# Reading a minibinder's interface with a META domain protein

The target is a META domain-containing protein from Phaeodactylibacter sp., and the sequence used may be just one of its domains.

Target sequence: MKPIHFLSLTCLCLLSISSCKAPAGGPIEGTPWKLVYMNGDIPEELEITAVFQSGKVTGKGVCNRYFADYEIESGILKIGPVGATKMMCPENALLESQYFGVLSKAQSFSVNGKTLNMECEGAKLRFVKGEETKPASKPES

The binder is a 64-residue minibinder that starts as: SKEEYKKYREKMEDWLDDIIEKAPSKKDLIENFDDYFEKFLKENGIKFEDVKDLYYQMKPYYVN

Here is the predicted structure of the unmutated complex.
């Protein structure tokens, strides 16, 4: 009686995939963030945004574009003076001014999944990822 | 006219987003904004007086 060879093969493939490692809780940088909380919920129709990239944070307050330099060290976030455009913002001028003021007083941050929490002097801010994804097709090779 | 103003506003907003992204620093953008803007006017054949109000709205300043 001969021993049976298992060919269990079939396999399975293999390759599980991903060679991509998910970026683990990625840093604050490179993600388009949308503010959803600053001392209260932000109305969904208002687009207040932030992108941190290459030492510069940029985005829109409510009516105005803004930008500032930033530095990050071990979860400590320091944002420098904010530069902004000066468009009229009749219904939201106070909210926008509050955002620029607290943003320049950032102290620390944490990113958890799709949420950025930022501690500022006098305020807590929460952002979520902006999901304006273009459909990314996987390159075929 | 109001339609012309809206077209200029849209074009300037697109341009502004581009230079905010491309400028090497916040300081460069604020201190050299007029140079960026003059180039934009020349490249698009726009006269300053047609966009003067937009210029003052879009020229950035330090908020603090």
């Amino acid at each position: 009686m001969k021993p049976i060879h298992f060919l269990s093969l079939t396999c399975l493939c293999l390759l599980s995939i991903s060679s991509c490692k998910a970026p683990a809780g990625g840093p604050i940088e490179g993600t388009p963030w949308k503010l959803v909380y600053m001392n209260g919920d932000i109305p969904e129709e208002l687009e207040i945004t932030a992108v941190f990239q290459s030492g510069k944070v940029t985005g829109k307050g409510v009516c105005n574009r803004y930008f500032a330099d930033y530095e990050i060290e071990s979860g400590i976030l320091k944002i420098g003076p904010v530069g902004a455009t000066k468009m009229m913002c009749p219904e939201n001028a106070l909210l926008e001014s509050q955002y620029f003021g607290v943003l320049s007083k950032a102290q620390s941050f944490s990113v958890n999944g799709k949420t950025l929490n930022m501690e500022c002097e006098g305020a807590k801010l929460r952002f979520v990822k902006g999901e304006e994804t273009k459909p990314a097709s996987k390159p075929e090779s | 006219s109001k339609e012309e103003y809206k077209k200029y506003r849209e074009k300037m907003e697109d341009w502004l987003d581009d230079i905010i992204e491309k400028a090497p620093s916040k300081k460069d953008l604020i201190e050299n904004f007029d140079d960026y803007f003059e180039k934009f006017l020349k490249e698009n054949g726009i006269k300053f007086e047609d966009v003067k109000d937009l210029y003052y709205q879009m020229k950035p300043y330090y908020v603090n």

The site spans a strand surface on the target, including K56, T58, R65, F67 and D69, a loop from P81 to M87, and the helix residue F100. All structures and outcomes here are model predictions, untested by experiment.

Each round mutates the baseline, the best design so far. Mutations carry forward only when they become the new baseline.

## Round 1: L29F and V63E

Binder L29, in helix 2, rests on target F67. V63, in the tail loop, pairs backbones with target V82 and packs against V82 and F100. Is predicted binding better or worse with L29F and V63E?

Much worse, with no reliable bound arrangement. A charge in a greasy spot is a plausible cause, though the bulkier F29 may contribute.

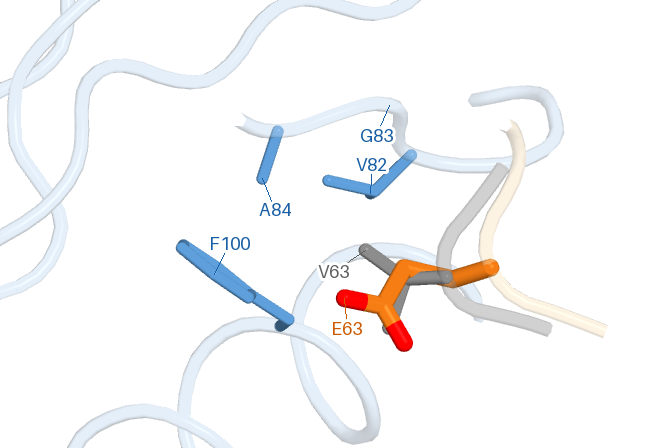
V63E near target V82, G83, A84 and F100, with the old side chain gray, the new one orange and target residues blue. Throughout, dashed lines are the polar contacts of just the one model drawn; the text goes by what most predictions agree on, which may be fewer bonds.

## Round 2: E10K and L16V

In binder helix 1, E10 has no lasting target contact and L16 leans on target R65. Do E10K and L16V improve predicted binding?

No, they are roughly neutral. K10 makes no lasting contact either, and V16 only grazes target T85, so leucine's contact with R65 seems dispensable.

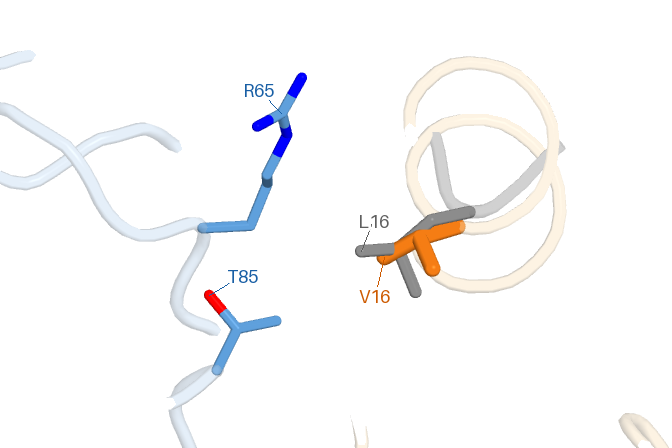
L16V beside target R65 and T85.

## Round 3: E13S and L16Q

Binder E13 and L16 both lie against target R65. True or false: the E13S, L16Q variant is predicted to bind less tightly than the baseline.

True, by a wide margin, and no dependable complex emerges. Removing an acid near arginine or making a hydrophobic position polar could each be responsible.

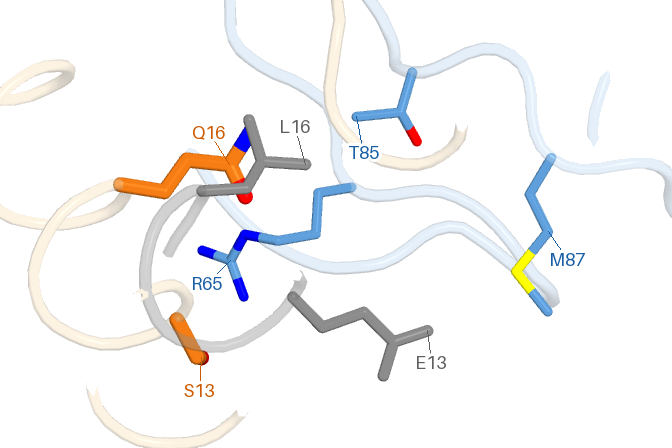
E13S and L16Q near target R65, T85 and M87.

## Round 4: E21A and L29I

Binder E21, in helix 1, brushes target K56, while L29 sits on F67. What do E21A and L29I do to the complex's predicted strength?

They strengthen it greatly and become the baseline. A21 hydrogen-bonds to K56 through its backbone, and I29 touches K56 as well as F67. The binder may settle more snugly on the strands, but neither mutation can be credited alone.

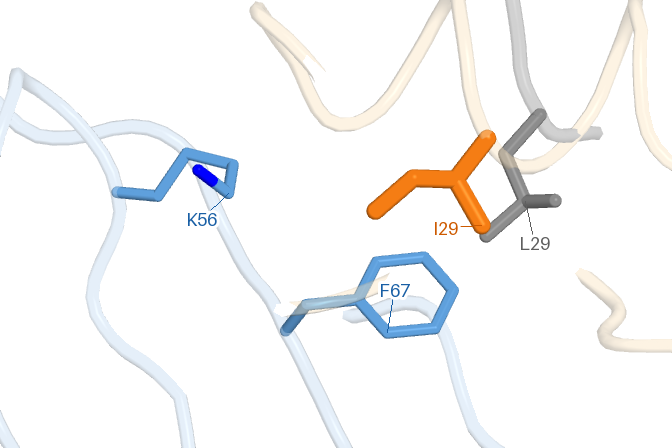
L29I against target K56 and F67.

## Round 5: Y62K

Binder Y62, in the tail, only skims target V82. True or false: Y62K would cost the binder some predicted binding.

False; it gains, and Y62K joins the baseline. K62 skims V82 just as lightly, so the contacts do not explain the improvement.

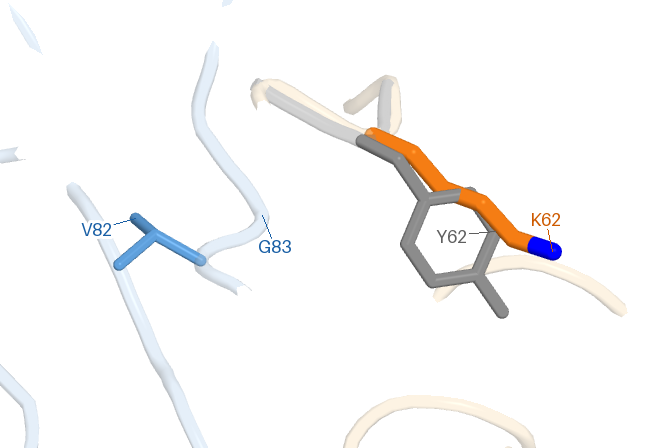
Y62K near target V82 and G83.

## Round 6: I29Y

Binder I29 packs against target F67. Does modelled binding get worse or better with I29Y?

Worse. Y29 still meets F67, and binder I20 gains a backbone hydrogen bond to K56. However, binder K26 stops packing on target P81, and Y61 on A84 and T85. The large ring probably shifts the binder against the target loop.

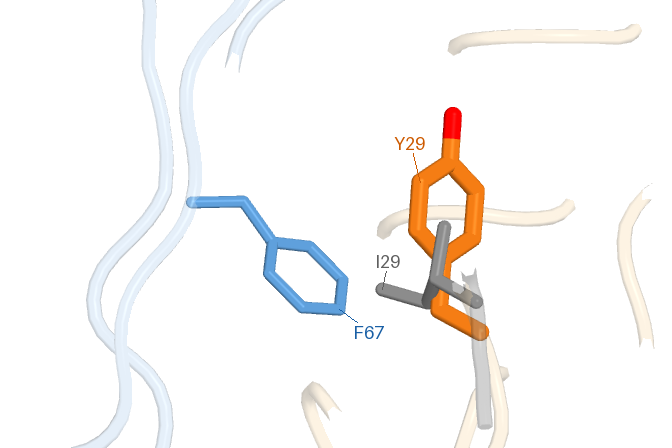
I29Y next to target F67.

## Round 7: D17T and A21E

In helix 1, binder D17 forms a salt bridge with target R65, and A21's backbone bonds to K56. Do D17T and A21E improve computed binding?

No, they make it worse. E21 keeps the backbone bond. T17 touches and hydrogen-bonds to R65 but cannot pair charges with it, and binder E13 loses its packing there. The missing salt bridge is a likely cause, though restoring E21 may also matter.

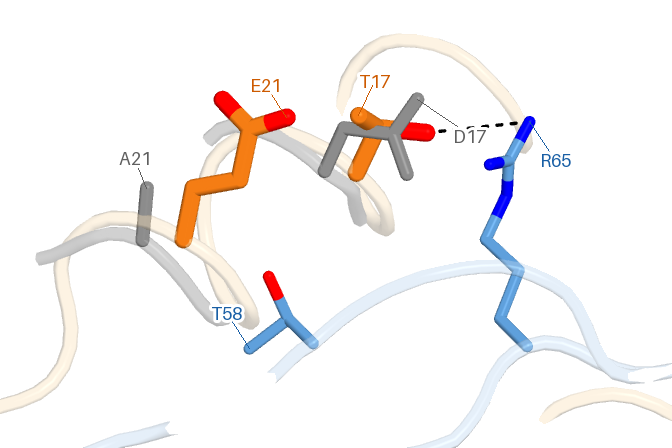
D17T and A21E, with target T58 and R65.

## Round 8: Y56W and P60V

Binder Y56, in helix 3, grazes target K86, and P60, in the following loop, rests on F67. True or false: the Y56W, P60V variant is expected to bind less tightly.

True, far less, and it finds no convincing placement. Proline's rigid ring may shape the tail, although the larger tryptophan could also interfere.

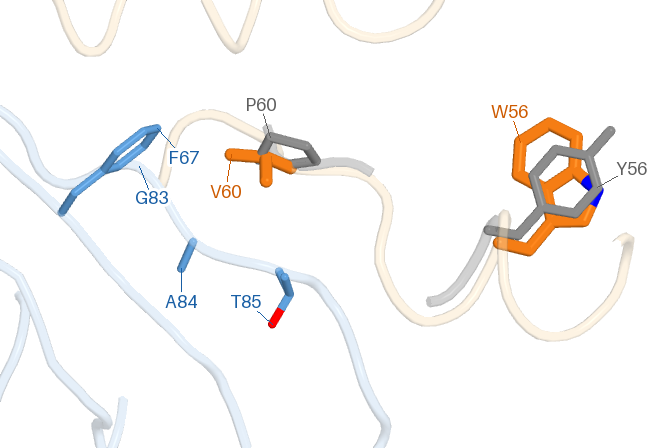
Y56W and P60V, with target F67, G83, A84 and T85.

## Round 9: I20M

Binder I20, in helix 1, nestles against target T58, R65 and F67. What does I20M do to the modelled strength of the complex?

Nothing notable. M20 reaches the same residues, suggesting that a flexible hydrophobic side chain of similar volume serves equally well.

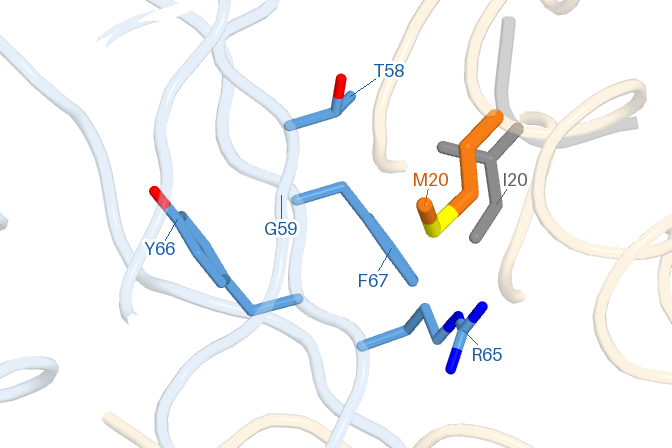
I20M among target T58, R65 and F67.

## Round 10: Q57D and P60I

Binder Q57, in helix 3, pairs backbones with target K86, and P60 lies on F67. True or false: Q57D and P60I would cost predicted binding.

True, a great deal. I60 touches F67, G83 and A84, but D57 loses the pairing and only brushes T85 and M87. Binder E13's packing on R65, I20's on T58 and K26's hydrogen bond to P81 also vanish, although K26 now meets V82. Either mutation could have unsettled the fit.

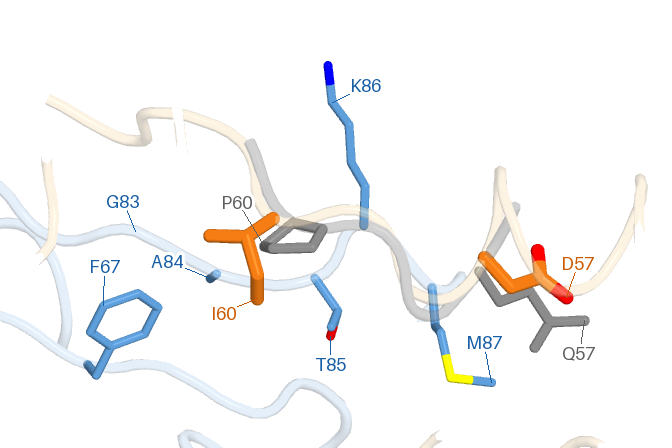
Q57D and P60I near target F67 and the loop from G83 to M87.

## Round 11: D17H and Y61F

Binder D17 pairs charges with target R65. In the tail, Y61 pairs backbones with A84 and lies along A84, T85 and K86. Is predicted binding better or worse with D17H and Y61F?

Much worse. F61 preserves the tyrosine's contacts, whereas H17 touches R65 without a salt bridge and binder E13 stops packing there. This points toward the lost acid, without isolating it.

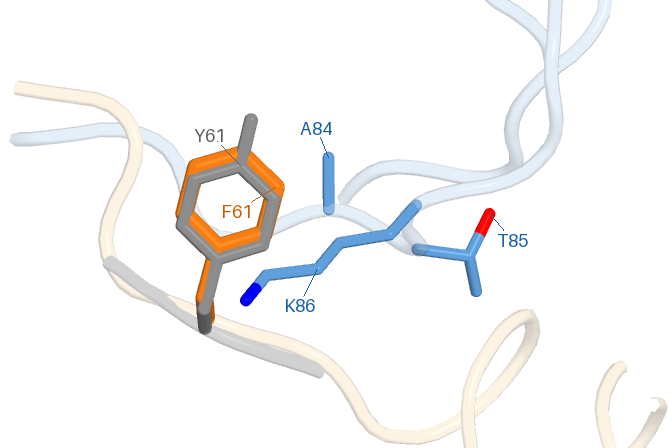
Y61F along target A84, T85 and K86.

## Round 12: I29L and K59Q

Binder I29 sits on target F67, while K59, in the tail, lightly touches A84, T85 and K86. Do I29L and K59Q improve predicted binding?

No, it worsens, even though L29 keeps F67 and Q59 gains a hydrogen bond to K86. The contacts offer no clear reason. Together with round 4, this hints that isoleucine's shape suits position 29.

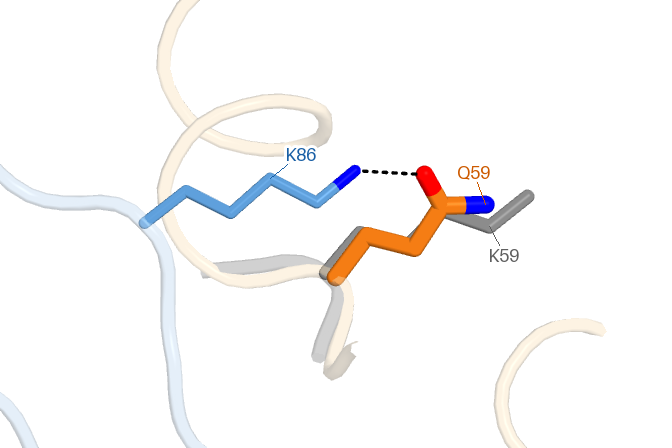
K59Q beside target K86.

## Round 13: S25Y and N64W

Binder S25, in the loop before helix 2, grazes target K56 and D69. The terminal N64 hydrogen-bonds to V82's backbone. True or false: the S25Y, N64W variant is modelled to bind less tightly.

True, and by a lot. Y25 remains peripheral, W64 pairs backbones with V82 and packs against F100 and G101, and binder K26 loses its packing on P81. Accommodating either ring may strain the fit.

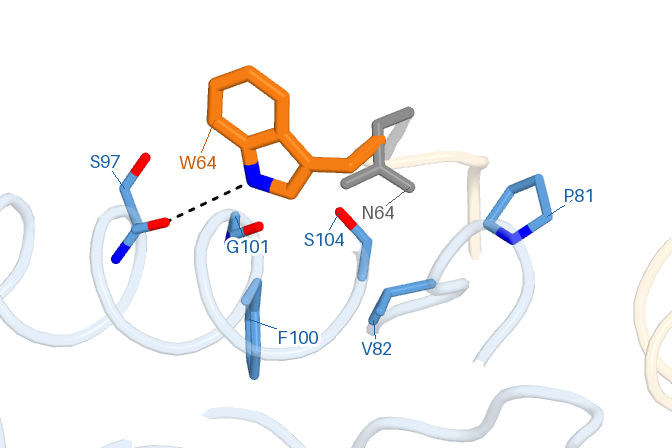
N64W near target P81, V82, F100 and G101.

## Round 14: L16W

Binder L16 rests against target R65. What does L16W do to the complex's computed strength?

It weakens it sharply, although W16 reaches F67 and T85 as well as R65. Since the smaller valine was tolerated, tryptophan is probably too bulky for this space.

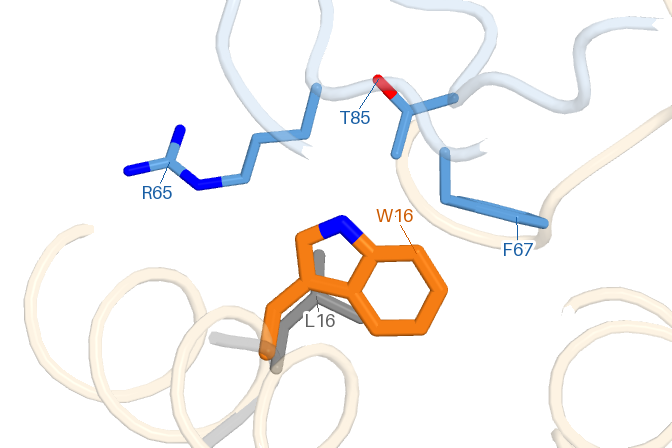
L16W among target R65, F67 and T85.

## Round 15: V63H

Binder V63 pairs backbones with target V82 and tucks against V82, A84 and F100. True or false: V63H would cost predicted binding.

True, heavily. H63 keeps the pairing and its contacts with V82 and F100, and adds a hydrogen bond to S97. But it leaves A84, and binder K26 stops packing on P81. As with glutamate in round 1, a larger, polar side chain seems ill suited to this hydrophobic patch.

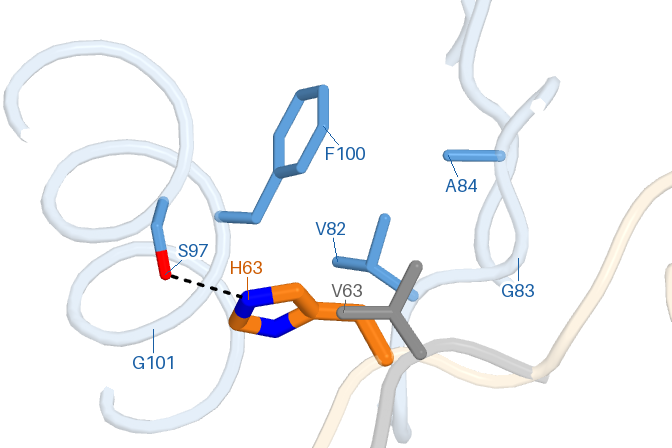
V63H near target V82, A84, S97 and F100.

## Round 16: K26A and Y61E

Binder K26, in helix 2, packs against target F67 and P81, bonds to P81's backbone, and uses its own backbone to bond to D69. Y61 lies along A84, T85 and K86. Does expected binding get worse or better with K26A and Y61E?

Better, and both enter the baseline. A26 gives up P81 but keeps the D69 bond and fits against F67, A68 and D69. E61 retains backbone pairing with A84 and forms a salt bridge with K86. Binder K27's backbone now bonds to D69, P60 meets A84 as V63 leaves it, and K62 reaches P81. Closer seating of helix 2, the new charge pair or both could explain the gain.

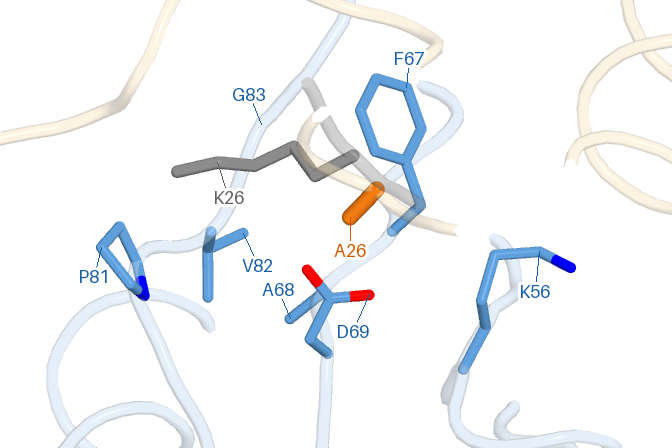
K26A near target F67, A68, D69 and P81.

## Round 17: I20V

Binder I20 contacts target T58, R65 and F67. Does I20V improve modelled binding?

No, it makes it worse. V20 no longer reaches R65, binder A21 loses its bond to K56, and P60 leaves A84, although I30 gains G83 and Q57 gains M87. Given that methionine was tolerated, valine is probably too short.

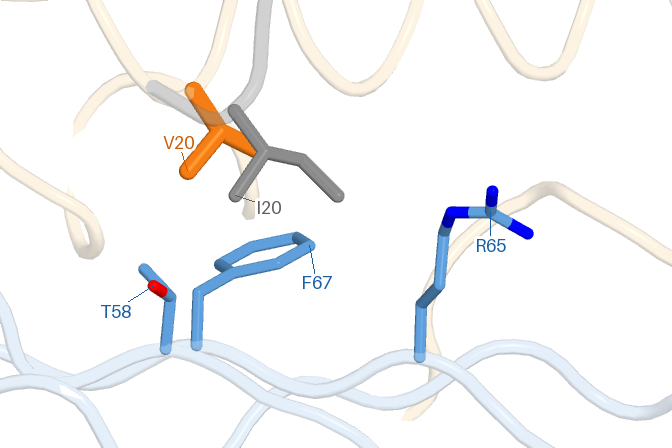
I20V beside target T58, R65 and F67.

## Round 18: A21V

Binder A21 hydrogen-bonds to target K56 through its backbone. True or false: the A21V variant is predicted to bind less tightly.

False; the two are roughly equal. V21 keeps the bond, which needs no particular side chain, and binder M58's loss of contact with target M87 has little apparent effect.

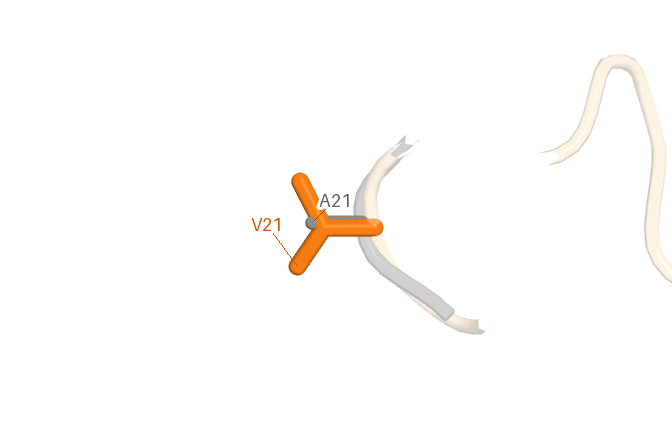
A21V, with no target residue close enough to be drawn.

## Round 19: K27R and K62V

Binder K27, in helix 2, bonds to target D69 through its backbone, and K62 rests on P81. What do K27R and K62V do to the complex's predicted strength?

Nothing notable. Both new residues keep those contacts, while binder D17 stops packing on R65. Lysine itself seems inessential at either position.

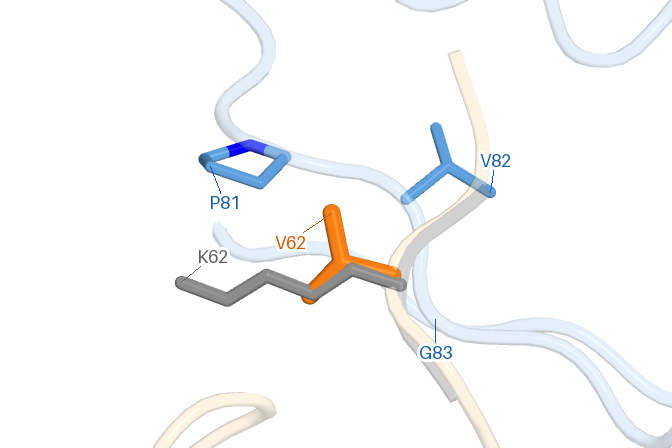
K62V near target P81, V82 and G83.

## The best design

The best design is the round 16 baseline, carrying E21A, K26A, L29I, Y61E and Y62K. It is predicted to bind far better than the start, with a confidently modelled interface.

Final sequence: SKEEYKKYREKMEDWLDDIIAKAPSAKDIIENFDDYFEKFLKENGIKFEDVKDLYYQMKPEKVN

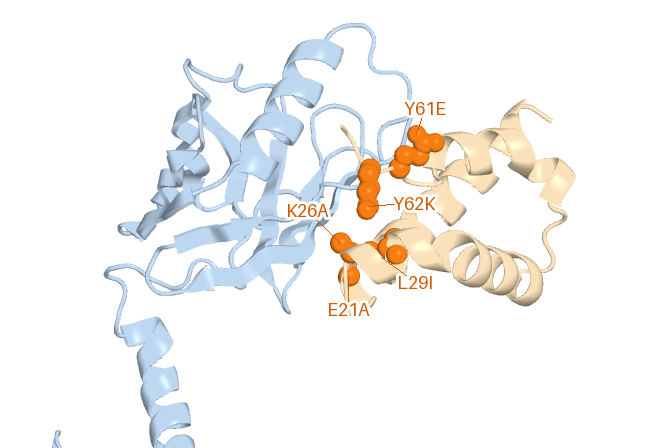
The final complex, with the target pale blue, the binder pale orange and side chains that differ from the start as orange spheres.

## What does this target want from a binder?

The predictions favor hydrophobic cover for target F67, supplied by binder I20, A26, I29, I30 and P60. Position 20 suits isoleucine or methionine, and position 29 fares best with isoleucine. They also favor acids facing the target's basic residues: E13 and D17 at R65, and E61 at K86. The evidence for these acids, and for A26 and P60, comes from paired mutations.

Backbone hydrogen bonds hold the edges, from binder 21 and 23 to target K56, from 26 and 27 to D69, and from 57, 61 and 63 to K86, A84 and V82. Position 63 suits a compact hydrophobic side chain beside V82 and F100, while position 62 does better with lysine than tyrosine.

The predictions argue against large rings at 16 and 29, shortening I20, polar replacements for V63, and giving up D17 or P60. Extra contacts alone are a poor guide, since several variants gain them while losing predicted binding.